# Fitting a minibinder to a bacterial phosphatase

A surface that mixes oily and charged side chains makes competing demands. A binder must cover the oily parts closely enough to exclude water, yet leave the charges either wet or suitably paired. The site here, on a protein-tyrosine-phosphatase from Variovorax, poses that problem: it is largely helical, with leucines and a tryptophan among arginines and histidines.

Target sequence: MTSSHTTNVLFICNSNAARSLMVEALLNQLAGERFHAYSAGSTPAPDGQPDPRTLKVLQEGGIATEGLRSKSWGEFASASAPSMDLIVTLCDEAAGETCPVWPGRPATAHWSHPDPRALDAQRDPDVFVHAMYAIRRHIDLLVALPDARIEHLVLESEAARIGKS

Starting binder: SAEEDFEEFLEQLKDMDDEEQFELALEFIEESDLLSEFEDMDDEEKRNEAQFLASLARSSLNQ

Structure prediction before any mutation:
């Protein structure tokens, strides 16, 4: 029988309108048996809508976009939220911000990627295509790790010596 | 095996500072052939991948 554990990973950037949505959509489609990917932002879009260019490049790449929305990281800090195994910050600003206290004390990692929206004031959609390819390479690293390595990260966050609160 | 290689990588990291851990992570990705396109990445992209792997490994060690 196969692995009994699917790793919950939350990807965070500021707006949750581009980068983190790309990661959520790509990881769920490419490795959804191993990962449940979520995304959120520190300052999400007021209307909850992804950047349309994000949706476009994903759709043109054959990646499902149903259900993607820009949402606050506070949704994942509540007691009723799914417990995350891993939190990944995608921009230096989010890595430096005061985060909520995450339920379950997940492992944390940082993955720097420039915001394609910041590069795009007068541009066509090629900037977003390039961002999607760069993010795909980040995902390939995570997917290349064996399930035992991912389980190791999760188990260490719950190690027997985790008496500090 | 890949699992044994990763466990050895984690063991080697235990006595290293942050810069040493980054360099080991960079070597691990390259030597383990984890990313088929790694050689085509520029230095900043390679750095970002190594930093991510090192950050994951540090999380594992510091628990």
């Amino acid at each position: 029988m196969t692995s009994s554990h699917t790793t919950n990973v939350l990807f965070i950037c500021n707006s949750n309108a581009a980068r983190s949505l790309m990661v959520e959509a790509l990881l769920n489609q490419l490795a959804g048996e191993r990962f449940h990917a979520y995304s959120a932002g520190s300052t999400p879009a007021p209307d909850g809508q992804p950047d349309p260019r994000t949706l476009k490049v994903l759709q043109e790449g054959g990646i499902a976009t149903e259900g993607l929305r820009s949402k606050s990281w506070g949704e994942f800090a509540s007691a009723s939220a799914p417990s995350m195994d891993l939190i990944v910050t995608l921009c230096d600003e989010a890595a430096g911000e005061t985060c909520p206290v995450w339920p379950g004390r997940p492992a944390t990692a940082h993955w720097s990627h420039p915001d394609p929206r910041a590069l795009d004031a007068q541009r066509d959609p090629d900037v977003f295509v390039h961002a999607m390819y760069a993010i795909r390479r980040h995902i390939d690293l995570l997917v290349a790790l064996p399930d035992a390595r991912i389980e190791h990260l999760v188990l260490e966050s719950e190690a027997a010596r985790i008496g500090k609160s | 095996s890949a699992e044994e290689d990763f466990e050895e990588f984690l063991e080697q990291l235990k006595d290293m500072d942050d810069e040493e851990q980054f360099e080991l992570a960079l070597e691990f990705i390259e030597e383990s052939d984890l990313l088929s396109e790694f050689e085509d990445m520029d230095d900043e992209e390679k750095r970002n991948e190594a930093q991510f792997l090192a950050s994951l490994a540090r999380s594992s060690l510091n628990q």

Every structure and binding outcome here comes from computation, and none from measurement. The binder has 63 residues, so all positions numbered above 100 belong to the target. Each variant is built on the best design so far, the incumbent, and compared with it. The first incumbent is the starting binder, which has no reliably predicted pose.

## The binder's helices and loops

How would binding shift if the binder took on tyrosine in place of Ser59, in helix 3?

Prediction: It would likely weaken. Neither version settles into a trustworthy pose, so contacts cannot explain the loss.

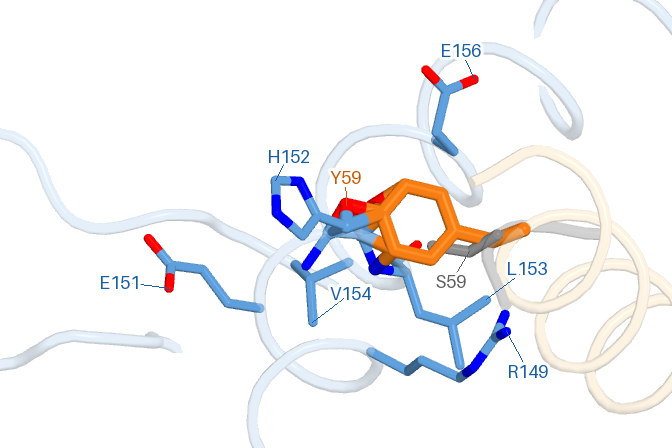
Tyrosine in place of Ser59 near the target's Arg149, His152 and Leu153, with the old binder laid onto the new pose (old side chain gray, new orange, target residues blue). In every panel, a dashed line is a polar contact in that particular model; the description keeps to bonds found in a majority of the models.

Assume serine replaces Asp15 in helix 1 and leucine replaces Met41 in a loop. Is binding expected to drop?

Prediction: Yes, it drops. The pair removes a charge and exchanges a flexible hydrophobe for a branched one, but the pose remains too uncertain to show which matters.

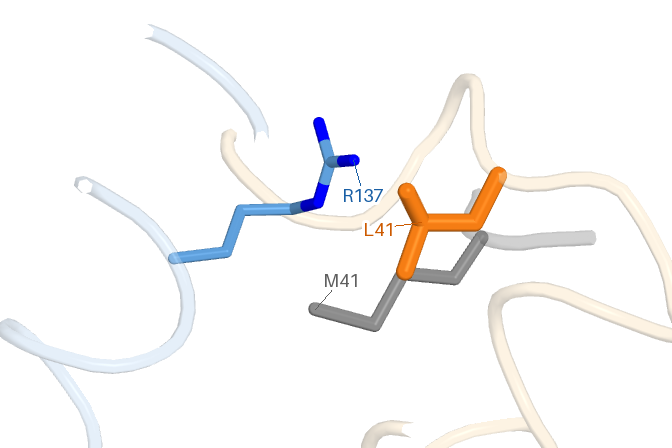
Leucine in place of Met41, with the target's Arg137.

What do tyrosine in place of Ser55, in helix 3, and leucine in place of the terminal Gln63 do to binding?

Prediction: They impair it. Both add nonpolar surface, yet no dependable pose emerges, and the starting binder remains the incumbent.

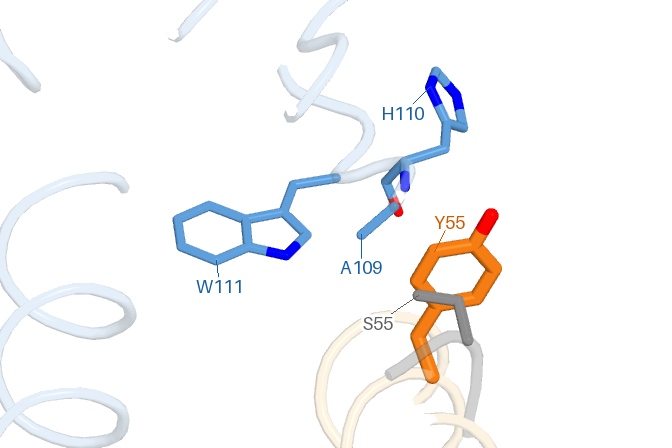
Tyrosine in place of Ser55, with the target's Ala109, His110 and Trp111.

Will aspartate in place of Glu7 in helix 1, with aspartate in place of Asn48 and phenylalanine in place of Leu53 in helix 3, let the binder engage more strongly?

Prediction: Yes, far more strongly. A well-defined pose appears, in which Asp7 forms a salt bridge with the target's Arg149 and Phe53 rests against Leu141. Asp48 has no consistent partner. An ion pair and a broad ring over an exposed leucine both make chemical sense, though the credit cannot be divided. All three edits pass into the new incumbent.

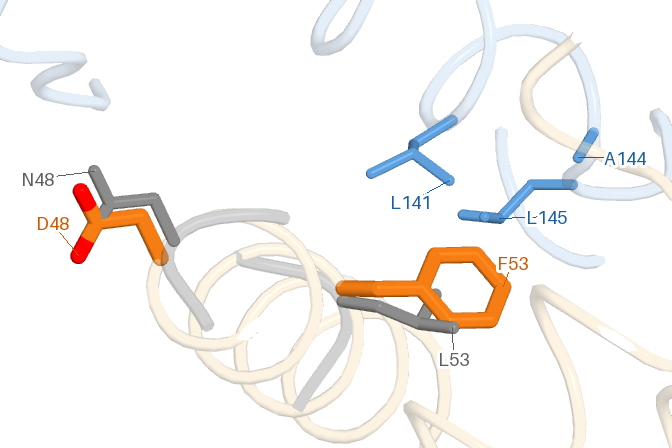
Phenylalanine in place of Leu53 and aspartate in place of Asn48, with the target's Leu141, Ala144 and Leu145, the old binder laid onto the new pose.

## The nonpolar middle of the interface

With leucine in place of Phe6, asparagine in place of Phe53 and lysine in place of Leu56, which word fits the binding: stronger or weaker?

Prediction: Much weaker. In the incumbent, Phe6 of helix 1 lies against the target's Leu145, Pro146 and Arg149. From helix 3, Phe53 covers Leu141, while Leu56 meets Leu142, Leu145 and Leu153. The variant has no clear pose, plausibly because an amide and a charge are poor company for leucines.

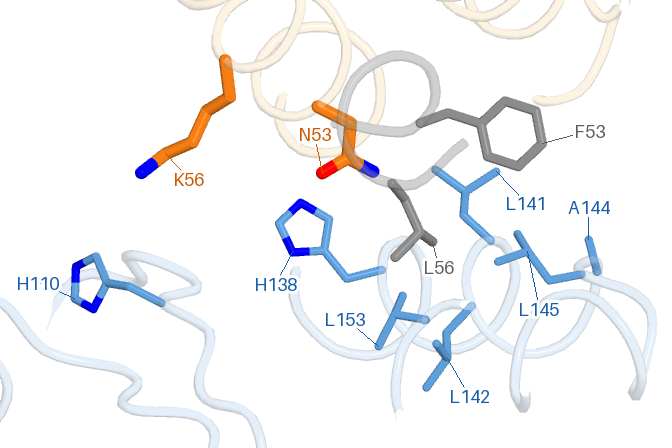
Asparagine in place of Phe53 and lysine in place of Leu56 by the target's Leu141, Leu142, Leu145 and Leu153, the variant laid onto the incumbent's pose.

How would you characterise the impact of leucine in place of Phe52, in helix 3, on the bound state?

Prediction: It is greatly destabilised. Phe52 sits against the target's Trp111, His138 and Leu141, and this edit alone leaves the pose uncertain. Leucine is also hydrophobic, so the inference is that this spot needs the size or flat face of a ring.

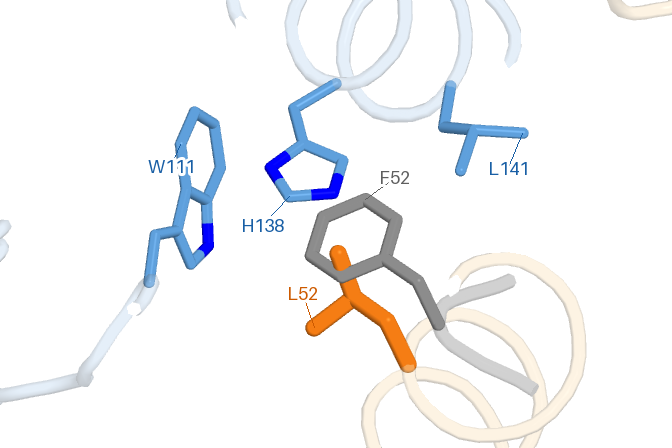
Leucine in place of Phe52, with the target's Trp111, His138 and Leu141.

How would binding shift with glutamine in place of Phe52, valine in place of Phe53 and isoleucine in place of Leu56?

Prediction: It would probably weaken sharply. These helix 3 positions cover the target from Trp111 across to Leu153, and the variant no longer docks convincingly. Losing the ring at 52 may be enough, so this says little about isoleucine at 56.

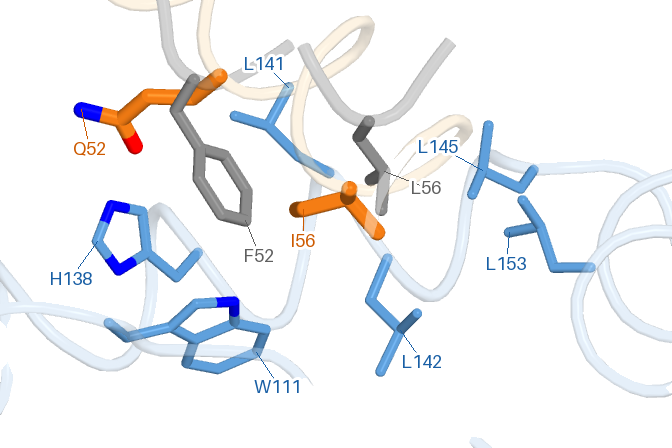
Glutamine in place of Phe52 and isoleucine in place of Leu56, with the target's Trp111, His138, Leu141, Leu142, Leu145 and Leu153.

Assume alanine replaces Phe6, histidine replaces Leu34 and leucine replaces Phe53. Is binding expected to drop?

Prediction: Yes, steeply. Leu34, in a binder loop, touches the target's Leu141 and Ala144, sharing Leu141 with Phe53. Making it more polar while shrinking both phenylalanines probably strips away too much nonpolar cover, and no firm pose survives.

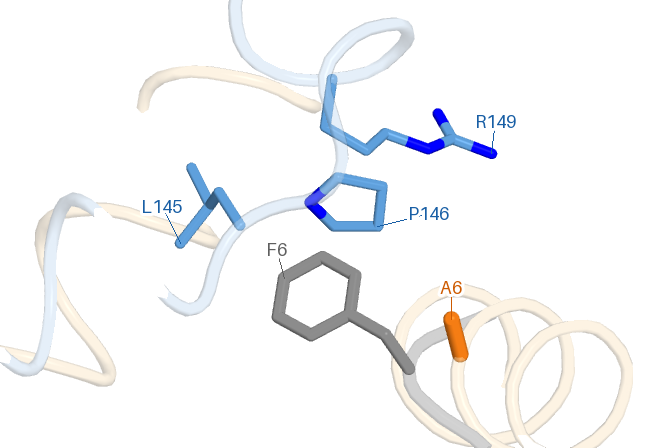
Alanine in place of Phe6 by the target's Leu145, Pro146 and Arg149, the variant laid onto the incumbent's pose.

What do leucine in place of Phe53 and asparagine in place of Ser60, both in helix 3, do to binding?

Prediction: They impair it severely. Ser60 sits against the target's Arg149 before the change, and afterwards the pose is unreliable. Asparagine may crowd that spot, or leucine may cover Leu141 less well. The starting binder, also poorly placed, had leucine at 53 too.

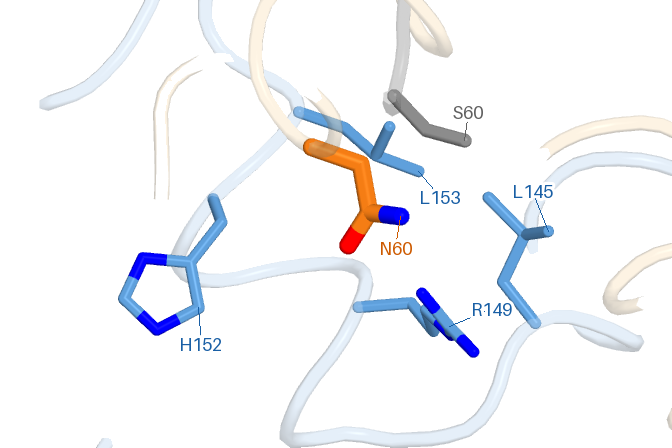
Asparagine in place of Ser60, with the target's Leu145, Arg149, His152 and Leu153.

Will valine in place of both Phe52 and Phe53 let the binder engage more strongly?

Prediction: No, far less strongly. The rings' contacts with the target's Trp111, His138 and Leu141 give way to an undefined pose. Valine is short and a poor helix former, so both reach and helix stability may suffer. The incumbent keeps its phenylalanines.

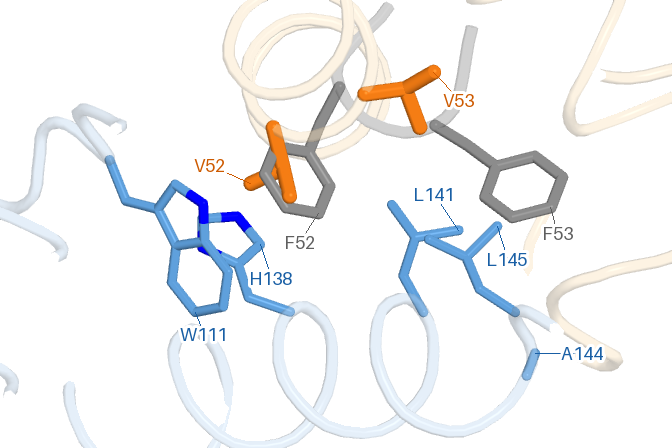
Valine in place of Phe52 and Phe53, with the target's Trp111, His138, Leu141 and Leu145.

## Around the target's Arg137 and His138

With aspartate in place of Ser36, in a loop, and asparagine in place of Glu49, in helix 3, is binding stronger or weaker?

Prediction: Stronger. Asn49 keeps the glutamate's packing against the target's Arg137 and Leu141 but gives up its salt bridge to Arg137 and its hydrogen bond to His138. The binder's Asp48 now bonds to His138 instead, while Leu56 slips off Leu145. Position 36 has no lasting target contact in either form. The contacts do not readily explain the gain, but both edits join the incumbent.

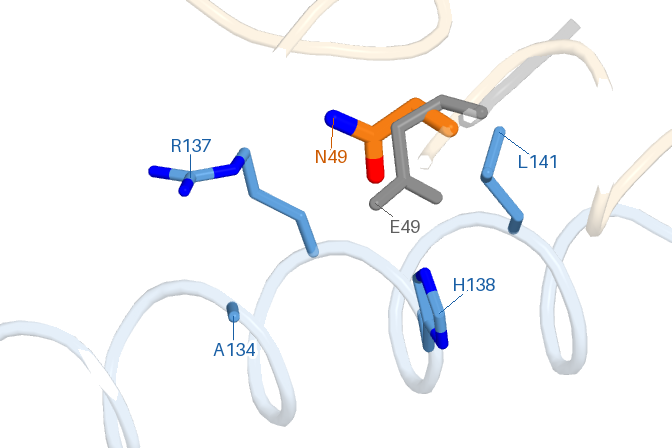
Asparagine in place of Glu49, with the target's Arg137, His138 and Leu141.

How would you characterise the impact of histidine in place of Leu35, asparagine in place of Phe52 and tyrosine in place of Ser59?

Prediction: The bound state is heavily destabilised. Leu35, in the loop, lies against the target's Arg137 and Leu141, whereas Ser59 only grazes His152, Leu153 and Glu156. The variant cannot be placed with confidence. That fits the earlier dependence on Phe52, although the other edits may contribute.

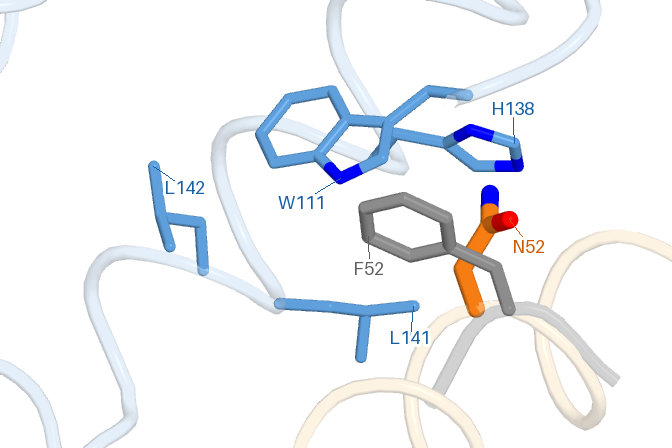
Asparagine in place of Phe52 by the target's Trp111, His138 and Leu141, the variant laid onto the incumbent's pose.

How would binding shift if the loop took on aspartate in place of Glu37?

Prediction: It would probably strengthen. Glu37 has no steady partner, but Asp37 forms a salt bridge with the target's Arg137, and the binder's Leu56 regains Leu145. The charge is unchanged, so the likely benefit is geometric: a shorter, less mobile side chain holds its carboxylate where the arginine can meet it. This variant becomes the incumbent.

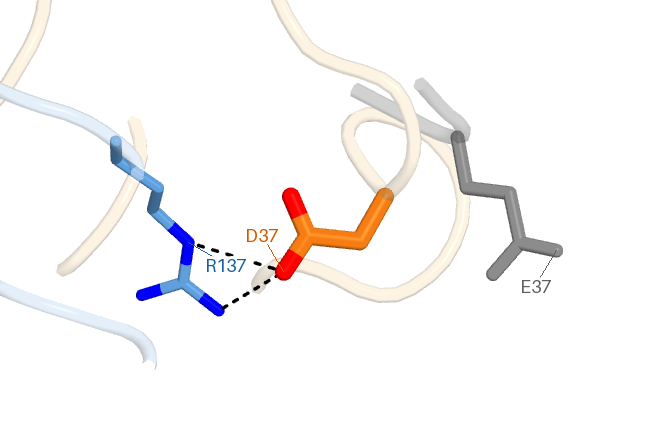
Aspartate in place of Glu37, with the target's Arg137.

## The flank from Leu145 to Leu153

Assume tyrosine replaces Leu56 in helix 3. Is binding expected to drop?

Prediction: Yes, by a wide margin. Tyr56 packs against the target's Trp111, hydrogen-bonds to it and keeps Leu153, but it abandons Leu142 and Leu145. The binder's Asn62 also stops packing against His152. A new hydrogen bond apparently cannot make up for a poorer fit among the leucines.

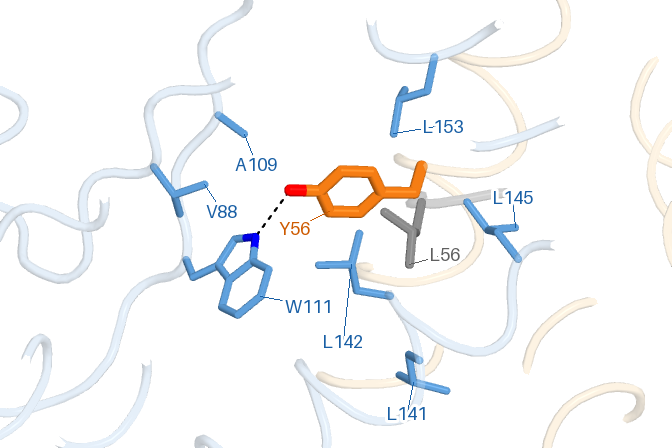
Tyrosine in place of Leu56, with the target's Trp111, Leu142, Leu145 and Leu153.

What do threonine in place of Phe6 and arginine in place of Leu61, near the binder's C-terminus, do to binding?

Prediction: They impair it greatly. Phe6 covers the target's Leu145, Pro146 and Arg149, while Leu61 merely brushes Arg149. The pose becomes doubtful, perhaps because threonine is too small to replace the ring, or because the new positive charge repels Arg149.

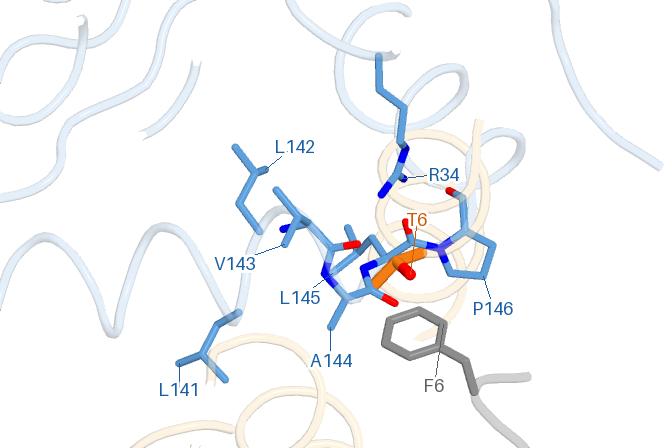
Threonine in place of Phe6 by the target's Ala144, Leu145 and Pro146, the variant laid onto the incumbent's pose.

Will alanine in place of Ser59 let the binder engage more strongly?

Prediction: No, about as strongly. Serine skims the target's His152 and Leu153, and alanine skims Leu153 and Glu156. The hydroxyl seems to contribute little at this edge, and the incumbent keeps Ser59.

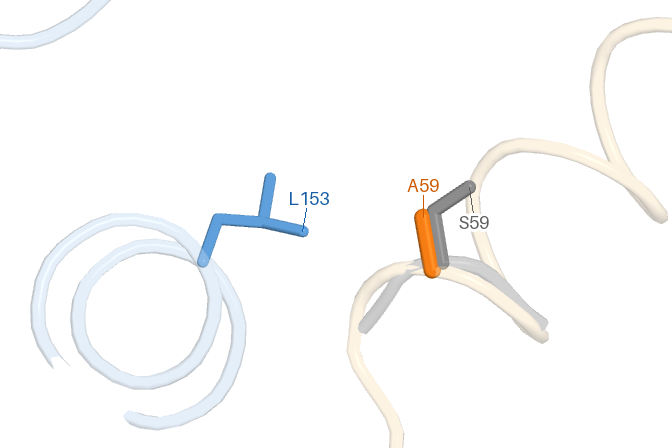
Alanine in place of Ser59, with the target's Leu153.

With isoleucine in place of Asp37 and glycine in place of Leu56, is binding stronger or weaker?

Prediction: Far weaker. Isoleucine cannot form the salt bridge to the target's Arg137, and glycine has no side chain to offer Leu142, Leu145 and Leu153. Glycine may also loosen helix 3. No credible pose remains, and either edit could be responsible.

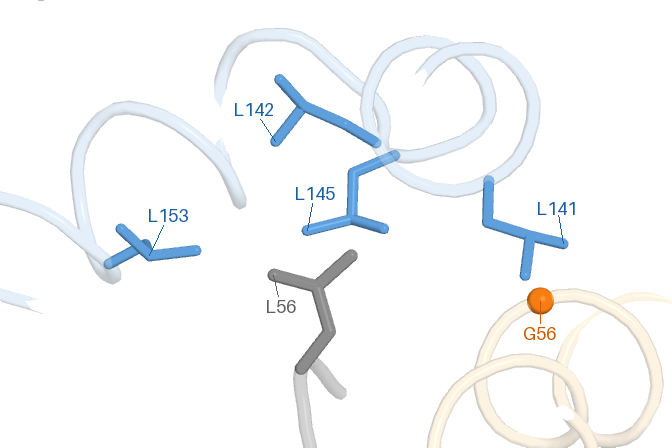
Glycine in place of Leu56 by the target's Leu142, Leu145 and Leu153, the variant laid onto the incumbent's pose.

## What this target wants from a binder

The best design is the incumbent carrying Asp7, Asp36, Asp37, Asp48, Asn49 and Phe53. It is predicted to bind far better than the starting binder, through a confidently modelled interface.

Final binder: SAEEDFDEFLEQLKDMDDEEQFELALEFIEESDLLDDFEDMDDEEKRDNAQFFASLARSSLNQ

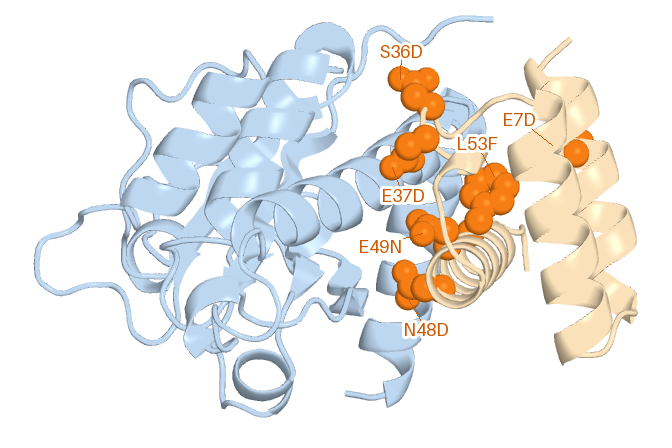
The final complex, with the target pale blue, the binder pale orange and the side chains that differ from the start as orange spheres.

The predictions favor a closely fitted nonpolar centre. The clearest cases, each tested by a lone edit, are the binder's Phe52, a ring against the target's Trp111, His138 and Leu141, and Leu56, an aliphatic side chain among Leu142, Leu145 and Leu153. Phe53 covers Leu141 and Leu145, Phe6 covers Leu145 and Pro146, and Leu34 and Leu35 close around Leu141. Large hydrophobes look preferable at these positions too, though they change only alongside other edits.

Around that centre, the predictions favor well-placed acids: the binder's Asp7 for the target's Arg149, Asp37 and Glu45 for Arg137, and Asp48 for His138. Length can matter as much as charge, as position 37 shows, while position 59 accepts either serine or alanine. The changes to avoid are shrinking the phenylalanines, putting polar groups into the leucine patch, and trading the fit of Leu56 for a bulkier side chain, even one that adds a hydrogen bond.